The problem this site poses is one of mixed chemistry in a small space. Acidic side chains lie beside an exposed strand edge, and next to both is a greasy patch formed largely by a helix. A binder has to answer the negative charge, pair with the strand and fill the patch, all with the same few loops. The target is the polymerase nucleotidyl transferase domain from Desulfoluna, a member of a family that transfers nucleotides onto substrates. The binder is a nanobody, a single antibody domain whose three variable loops (CDR1 to CDR3) do most of the recognition.

Every structure here is a computed model, and every verdict on binding is a prediction drawn from such models, not a laboratory measurement.

Target sequence: MKRFGLKPSEIMAIQMAAARFPSVESILIFGSRAKGTEKAASDIDLAVKGEGVSPEEILKLKDILEEETLIPYFFDIIHYNTLQSPALRSHIHRVGKAIYRKTASS

Starting nanobody sequence: QVQLVESGGGSVQAGGSLRLSCAASGYTYLIDQMGWFRQAPGKEREGVAALNTRGGSTYYADSVKGRFTVSLDNAKNTVYLQMNSLKPEDTALYYCAARMFSRRLTIDVDRYEYWGQGTQVTVSA

In silico complex, binder last:
Amino acid sequence: MKRFGLKPSEIMAIQMAAARFPSVESILIFGSRAKGTEKAASDIDLAVKGEGVSPEEILKLKDILEEETLIPYFFDIIHYNTLQSPALRSHIHRVGKAIYRKTASS
Amino acid sequence: QVQLVESGGGSVQAGGSLRLSCAASGYTYLIDQMGWFRQAPGKEREGVAALNTRGGSTYYADSVKGRFTVSLDNAKNTVYLQMNSLKPEDTALYYCAARMFSRRLTIDVDRYEYWGQGTQVTVSA
Repeated sequence: MKRFGLKPSEIMAIQMAAARFPSVESILIFGSRAKGTEKAASDIDLAVKGEGVSPEEILKLKDILEEETLIPYFFDIIHYNTLQSPALRSHIHRVGKAIYRKTASS
Repeated sequence: QVQLVESGGGSVQAGGSLRLSCAASGYTYLIDQMGWFRQAPGKEREGVAALNTRGGSTYYADSVKGRFTVSLDNAKNTVYLQMNSLKPEDTALYYCAARMFSRRLTIDVDRYEYWGQGTQVTVSA
């Protein structure tokens, strides 16, 4: 069953890629796929949450998603914690849905 | 982290020209797109022009095509907006904005994550 216009295997691939980065606390999907208005080839819009996430880590995550997985779409990835846009923050708050959350190890 | 500082705003007579500058600092090698936006009193912020920093492709709102030109000086990490044939309707607070980690060129306000403080442009009749 698809969520956000993505196969379960594609969602799992996003989750497995994110799990490689301990600094990433969670990922929200936003934009058209979160609203259910996506076109067949719509990009995947991700907001990465994690205070310690660096821009270089986001670049590497994007490379993994686009080069190592079989996901046939491009990714737009932002770092939520450093946003300077009230409009984008409001959009993500309104429509964003969790697609990955770091599992606590204790 | 990313900081954007606009300059070059001011008052000008209709038909005149202004050149806005936006200097970017912090992680500038990761900025994929820069854009100009404006907000007139009582109106929503709207996209004016955008530029892809990799290939130099540009996009303009219909209301400014042929009058405004966006350009980039990579060495200075500075984007410019050359505004010609200015009209009173161009009066607004002008903002510079930047995006990372995206390939799609857009002037959609909701897609830009980093913003400057704005510079006022006033065009008198």

Numbering simply counts along each chain shown, so it does not follow an antibody scheme. In the starting model, CDR3 does most of the work. The binder's Arg99, Arg104 and Arg111 form salt bridges with the target's Asp76, Asp43 and Asp45. Phe101 sits against Pro55, Ile58, Leu59 and Ile77 of the target and pairs backbone to backbone with Ile77. Glu113 pairs in the same way with Gln84. CDR1 adds Tyr27 and Leu30, both against Pro55, and Tyr29, hydrogen-bonded to Glu56. Each variant below is compared with the parent sequence, meaning the best design up to that point.

### Asp32 to Asn with Phe101 to Arg

This variant changes Asp32 in CDR1 to Asn and Phe101 in CDR3 to Arg. It is expected to be a far weaker binder, and the parent sequence stays as it was. Asp32 has no steady contact with the target, whereas Phe101 fills the greasy patch and pairs with Ile77. The model finds no reliable placement for the variant, so there are no new contacts to read. A charged Arg is probably a poor substitute for Phe among Pro55, Ile58 and Leu59, but the two changes are not separated here.

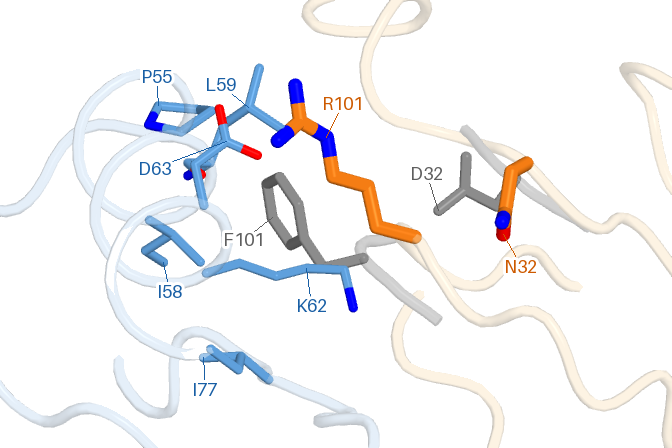
Close-up of Phe101 to Arg and Asp32 to Asn, with the variant laid onto the earlier design's pose, near target residues Pro55, Ile58, Leu59, Lys62, Asp63 and Ile77; the old side chains are gray, the new ones orange and the target's residues blue. Dashes in these pictures mark polar contacts in a single prediction; the text goes by what most predictions agree on, which may be fewer bonds.

### Tyr27 to Ser with Phe101 to Trp

Here Tyr27 in CDR1 becomes Ser and Phe101 becomes Trp. The pair is predicted to be severely damaging, so neither change is carried forward. In the parent sequence both aromatic residues rest on the target's Pro55, and Phe101 also reaches Ile58, Leu59 and Ile77. Again the modelled complex is too uncertain to show what replaces these contacts. Trp is greasy but larger than Phe, and Ser is much smaller than Tyr, so a misfit at either position could contribute. The variant cannot say which matters more.

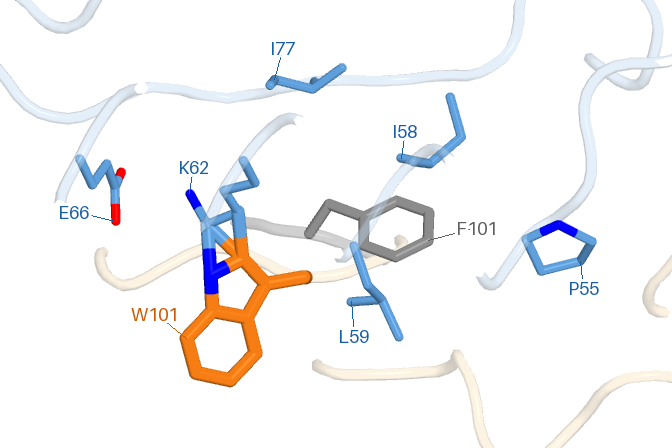
Close-up of Phe101 to Trp near target residues Pro55, Ile58, Leu59, Lys62, Glu66 and Ile77.

### Arg103 to His

A single change in CDR3 replaces Arg103 with His. The variant is predicted to bind better, and it becomes the new parent sequence. Arg103 lies against the target's Phe74; His103 keeps that contact, and its backbone gains a hydrogen bond to Asp76. A smaller, aromatic side chain may suit the face of Phe74 while letting the loop settle closer to the strand, though that is an inference from the model.

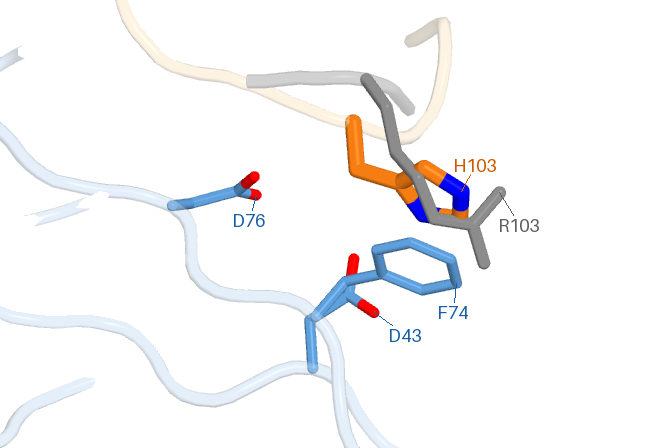
Close-up of Arg103 to His near target residues Asp43, Phe74 and Asp76.

### Phe101 to Met with Tyr114 to Asp

This variant makes two changes in CDR3, Phe101 to Met and Tyr114 to Asp. It is expected to be a much weaker binder than the parent sequence, which is kept. Phe101 covers the greasy patch, while Tyr114 hydrogen-bonds to the target's Thr82 and lies against Thr82 and Gln84. No trustworthy pose emerges for the variant. Both changes remove an aromatic ring, and one adds a negative charge, but their shares of the loss cannot be told apart.

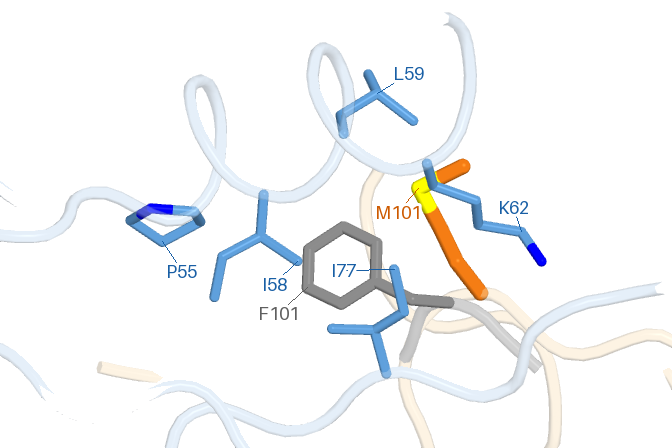
Close-up of Phe101 to Met, with the variant laid onto the earlier design's pose, near target residues Pro55, Ile58, Leu59, Lys62 and Ile77.

### Tyr29 to Glu

In CDR1, Tyr29 is changed to Glu. The change is predicted to be tolerated, with binding about the same, so the parent sequence is retained. Tyr29 had a hydrogen bond to the target's Glu56, and Glu29 makes no steady contact at all. Two negative side chains would not be expected to attract each other, which fits the lost contact. That the loss costs so little suggests the original hydrogen bond contributes little to the predicted binding.

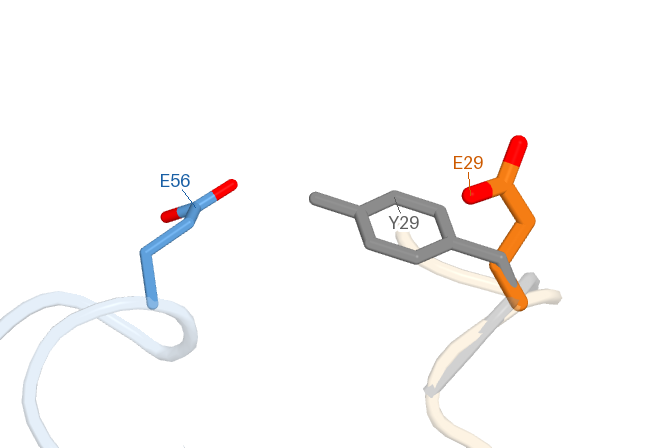
Close-up of Tyr29 to Glu near target residue Glu56.

### Tyr114 to Asn

Tyr114, near the end of CDR3, is now changed alone, to Asn. The variant is predicted to bind far worse, and the change is dropped. Where Tyr114 hydrogen-bonds to Thr82 and covers both Thr82 and Gln84 of the target, Asn114 makes only a marginal contact with Gln84. The small polar side chain probably leaves uncovered a surface that the ring had filled.

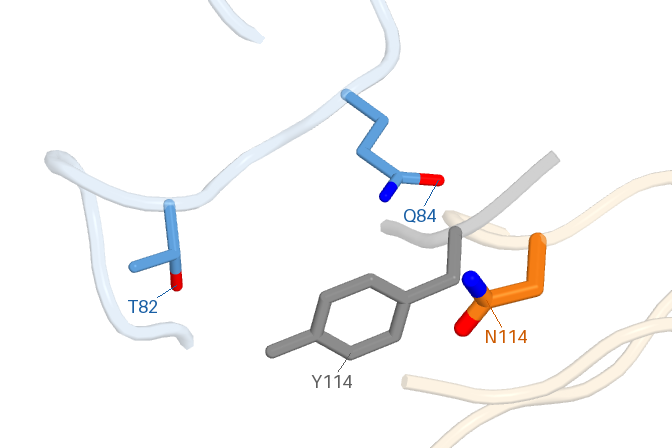
Close-up of Tyr114 to Asn near target residues Thr82 and Gln84.

### Glu113 to Asp

Glu113, the neighbor of Tyr114 in CDR3, is shortened to Asp. The result is expected to be a weaker binder, so Glu113 remains in the parent sequence. Glu113 lies against the target's Ile78 and Leu83 and pairs backbone to backbone with Gln84. Asp113 rests on Leu83 and Gln84, and its side chain hydrogen-bonds to the backbone of Gln84 and Ser85. Yet the backbone pairing disappears, along with the backbone hydrogen bonds from Val2 and Trp115 to Gln84 and the one from Tyr114 to Thr82. The new bonds apparently do not repay this wider loss.

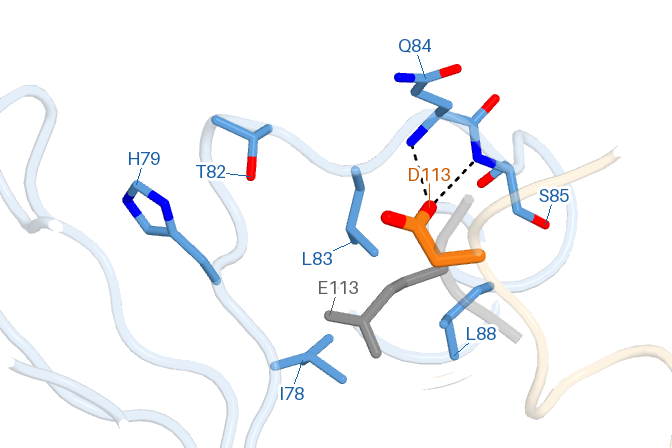
Close-up of Glu113 to Asp near target residues Ile78, His79, Thr82, Leu83, Gln84, Ser85 and Leu88.

### Tyr27 to Gly with Tyr29 to Asn

Two CDR1 tyrosines change together, Tyr27 to Gly and Tyr29 to Asn. The combination is predicted to be damaging, and the parent sequence is unchanged. Tyr27's contact with the target's Pro55 is lost, as is Tyr29's hydrogen bond to Glu56; neither replacement touches the target steadily. Since Tyr29 tolerated Glu, losing the ring at position 27 is the likelier cause. That remains a suspicion, because Tyr27 is not tested alone and Asn is not Glu.

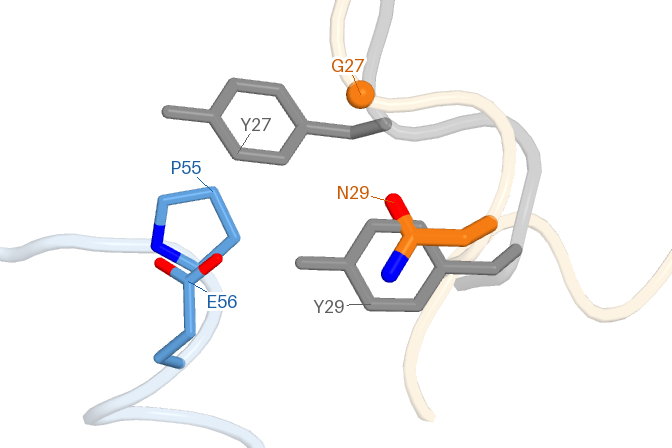
Close-up of Tyr27 to Gly and Tyr29 to Asn near target residues Pro55 and Glu56.

### Tyr114 to Phe

Position 114 is revisited with Phe, which keeps the ring of Tyr but lacks its hydroxyl. Predicted binding is essentially unchanged, and Tyr114 stays in the parent sequence. The hydrogen bond to the target's Thr82 goes, and so does the contact with that residue's side, but Phe114 still lies against Gln84. Beside the heavy predicted loss with Asn, this suggests that the aromatic ring matters more here than the hydrogen bond.

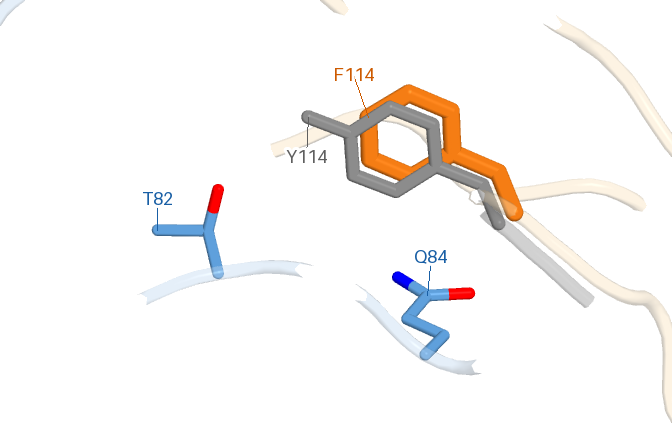
Close-up of Tyr114 to Phe near target residues Thr82 and Gln84.

### Arg99 to Trp

At the start of CDR3, Arg99 is changed to Trp. This is expected to be a far weaker binder, and the parent sequence holds. Arg99 forms a salt bridge with the target's Asp76, while Trp99 merely rests against it. Arg104 takes up a salt bridge with Asp76 in its place, and Tyr27 and Phe101 gain contacts with Glu56 and Lys62. Phe101, however, loses both its packing and its backbone pairing with Ile77. An uncharged Trp cannot neutralize Asp76 as Arg does, and the shifted contacts seem not to make up for it.

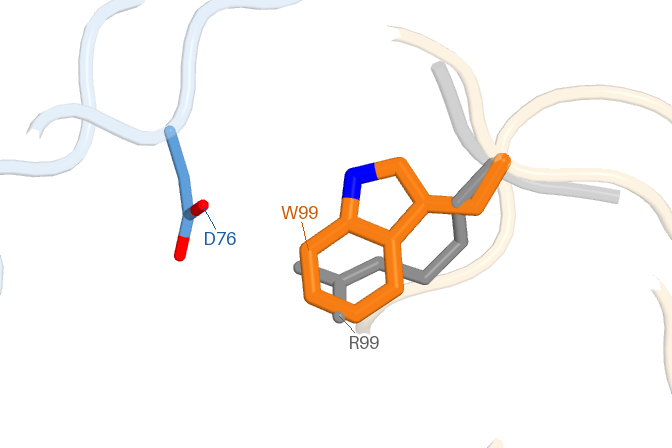
Close-up of Arg99 to Trp near target residue Asp76.

### Glu113 to Tyr

Glu113 is now changed to Tyr, a larger aromatic side chain. The variant is predicted to bind worse, so the change is not kept. Tyr113 still covers the target's Ile78 and Leu83, and Leu30 gains a contact with Leu59. What goes is the backbone pairing with Gln84, together with the hydrogen bonds from Val2, Tyr114 and Trp115. The Asp variant lost the same set, so the shared weakness may lie in the disturbed backbone pairing more than in the side chain's own contacts.

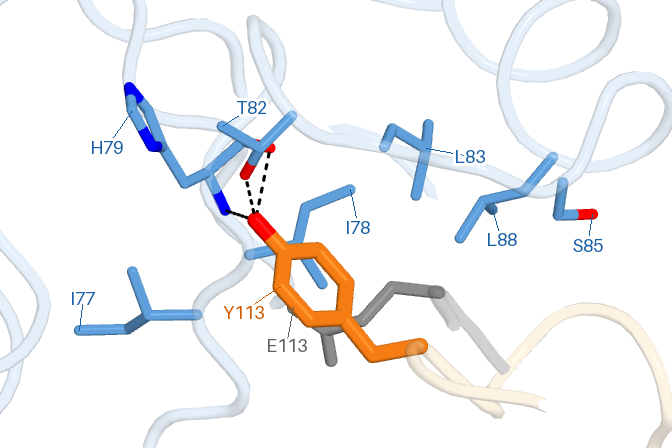
Close-up of Glu113 to Tyr near target residues Ile77, Ile78, His79, Thr82, Leu83, Ser85 and Leu88.

### Phe101 to Tyr with Val109 to Ala

Two CDR3 changes are paired, Phe101 to Tyr and Val109 to Ala. Together they are predicted to be damaging, leaving the parent sequence in place. Tyr101 keeps every contact of Phe101 with the target, and its side chain adds a hydrogen bond to the backbone of Pro55. Leu30 also gains a contact with Leu59. Val109 touches nothing steadily, before or after. The contacts therefore do not explain the result, nor does this variant show which change is responsible.

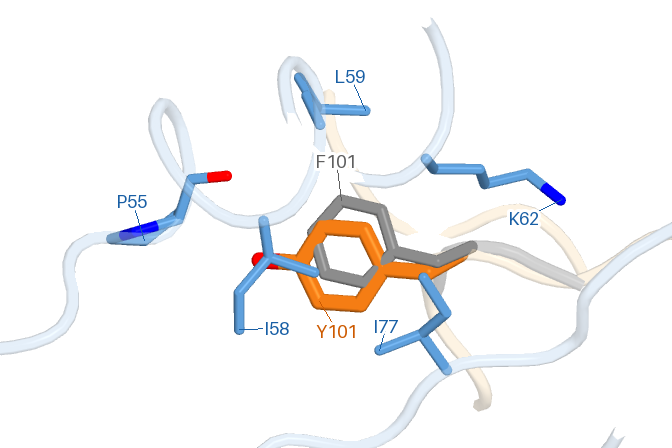
Close-up of Phe101 to Tyr near target residues Pro55, Ile58, Leu59, Lys62 and Ile77.

### Phe101 to Tyr

The same Tyr is now tried without the change at Val109. It is still expected to be a weaker binder, and Phe101 is retained. The contacts are again those of Phe101 plus the hydrogen bond to the backbone of the target's Pro55, so Tyr101 alone is enough to bring a predicted loss. The contact list offers no reason; one possibility is that placing a polar hydroxyl in a greasy patch costs more than the hydrogen bond returns.

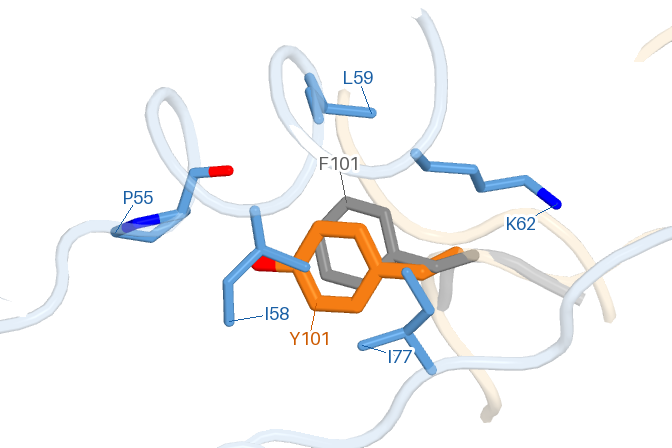
Close-up of Phe101 to Tyr, as the only change, near target residues Pro55, Ile58, Leu59, Lys62 and Ile77.

### Leu30 to Tyr with Gly55 to Asp

This variant joins Leu30 to Tyr in CDR1 with Gly55 to Asp in CDR2. It is predicted to be advantageous, and both changes pass into the new parent sequence. Leu30 rests on the target's Pro55 alone, whereas Tyr30 spreads over Pro55, Glu56 and Leu59. Position 55 of the binder has no steady contact either way, and Tyr29 loses its hydrogen bond to Glu56. The broader aromatic surface is a plausible source of the gain, but Asp55 is never separated from it.

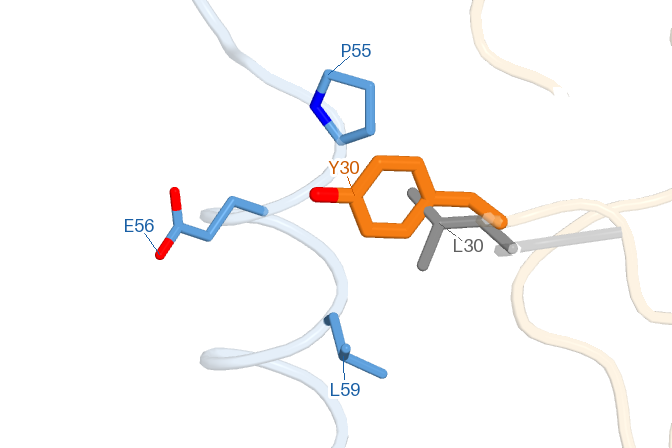
Close-up of Leu30 to Tyr near target residues Pro55, Glu56 and Leu59.

### Tyr30 to Arg

With Asp55 still present, Tyr30 is changed to Arg. The variant is predicted to bind far worse, and Tyr30 stays. Arg30 keeps only the contact with the target's Leu59, losing Pro55 and Glu56, while Tyr29 recovers its hydrogen bond to Glu56. A positive charge might have been expected to suit Glu56, but no salt bridge forms. The flat ring of Tyr seems better matched to this largely greasy surface.

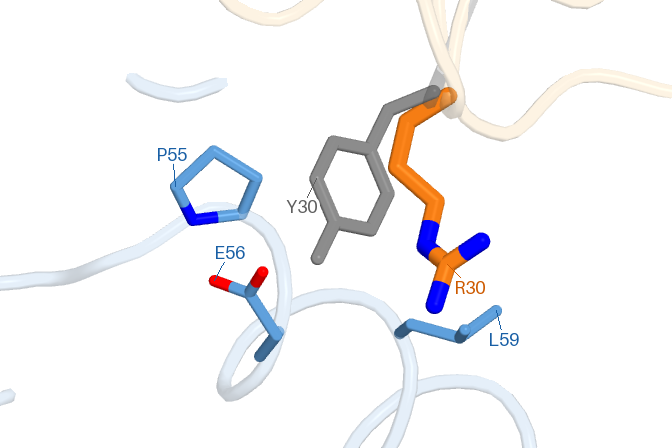
Close-up of Tyr30 to Arg near target residues Pro55, Glu56 and Leu59.

### Asp110 to Leu

Late in CDR3, Asp110 is changed to Leu. This is expected to be a stronger binder, and Leu110 joins the parent sequence. Asp110 makes only faint contact with the target's Ala87 and Leu88; Leu110 lies firmly against Ala87 and His91. A greasy side chain is probably more at home than a charged one beside this helix.

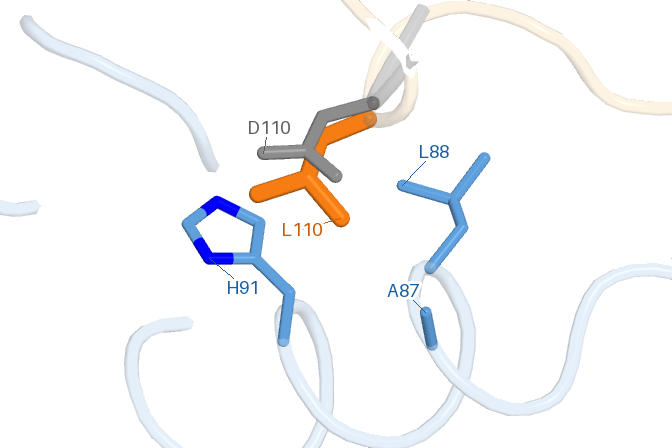
Close-up of Asp110 to Leu near target residues Ala87, Leu88 and His91.

### Arg111 to Asn

Next to the new Leu110, Arg111 is changed to Asn. The change is predicted to be highly damaging and is rejected. Arg111 forms a salt bridge with the target's Asp45, but Asn111 has no steady contact. The disturbance extends further: Phe101 loses its packing and backbone pairing with Ile77, and His103 loses its backbone hydrogen bond to Asp76. Asn is shorter and uncharged, so it cannot replace the charge pairing with Asp45.

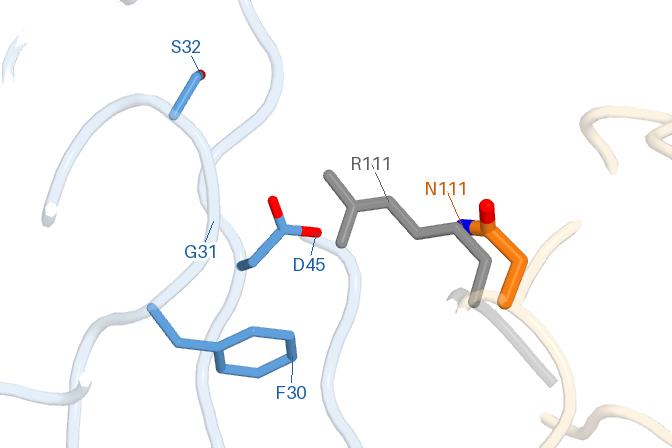
Close-up of Arg111 to Asn near target residues Phe30, Gly31, Ser32 and Asp45.

### His103 to Arg

This variant returns His103 to Arg, now alongside the changes gathered since. It is predicted to bind worse, and His103 is kept. Arg103 forms a salt bridge with the target's Glu66 but gives up Phe74 and the backbone hydrogen bond to Asp76, while Phe101 loses its packing and pairing with Ile77. The new charge pairing seems not to repay those losses, and His is again favored over Arg.

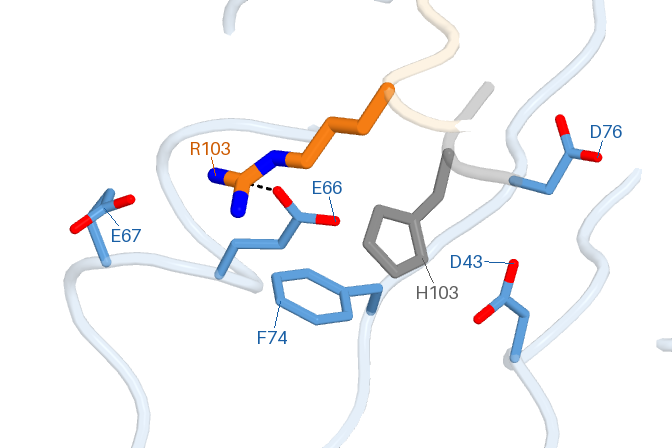
Close-up of His103 to Arg near target residues Asp43, Glu66, Glu67, Phe74 and Asp76.

### The final design

The best design is the parent sequence that came out of the Asp110 to Leu variant. It carries Tyr30, Asp55, His103 and Leu110, and is predicted to bind far better than the starting nanobody.

Final nanobody sequence: QVQLVESGGGSVQAGGSLRLSCAASGYTYYIDQMGWFRQAPGKEREGVAALNTRDGSTYYADSVKGRFTVSLDNAKNTVYLQMNSLKPEDTALYYCAARMFSHRLTIDVLRYEYWGQGTQVTVSA

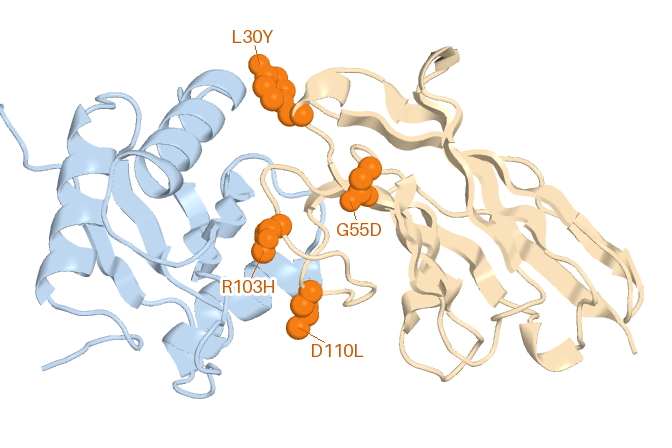
The whole final complex, with the target in pale blue, the binder in pale orange and the side chains that differ from the start shown as orange spheres.

### What this target wants from a binder

The predictions favor a binder that meets acid with Arg, grease with well-fitted rings, and the strand with an undisturbed backbone. Arg at positions 99 and 111 answers the target's Asp76 and Asp45; the uncharged replacements tried there, Trp and Asn, are both predicted to be very costly. More Arg is not always better, though, since His is preferred at 103 and Tyr at 30.

Position 101 wants Phe, against Pro55, Ile58, Leu59 and Ile77. Tyr is predicted to be worse even though it keeps the contacts. Arg, Trp and Met also fare badly, but each was tried only alongside another change. Position 114 wants an aromatic ring: Phe serves about as well as Tyr, while Asn does not. At 113, Glu is favored over both Asp and Tyr, whose models lose the backbone pairing with Gln84.

At the edges, a broad ring at position 30 and a greasy side chain at 110 look favorable, although the gain from Tyr30 arrived together with Asp55. Position 29 appears forgiving, at least toward Glu, and the value of Tyr27 is unresolved. The changes to avoid are those that strip charge from the Arg residues facing Asp45 and Asp76, put small polar groups where a ring covers the surface, or disturb the backbone pairing with Ile77 and Gln84. A new hydrogen bond or salt bridge is no guarantee of a gain: several variants here acquire one and are still predicted to bind worse.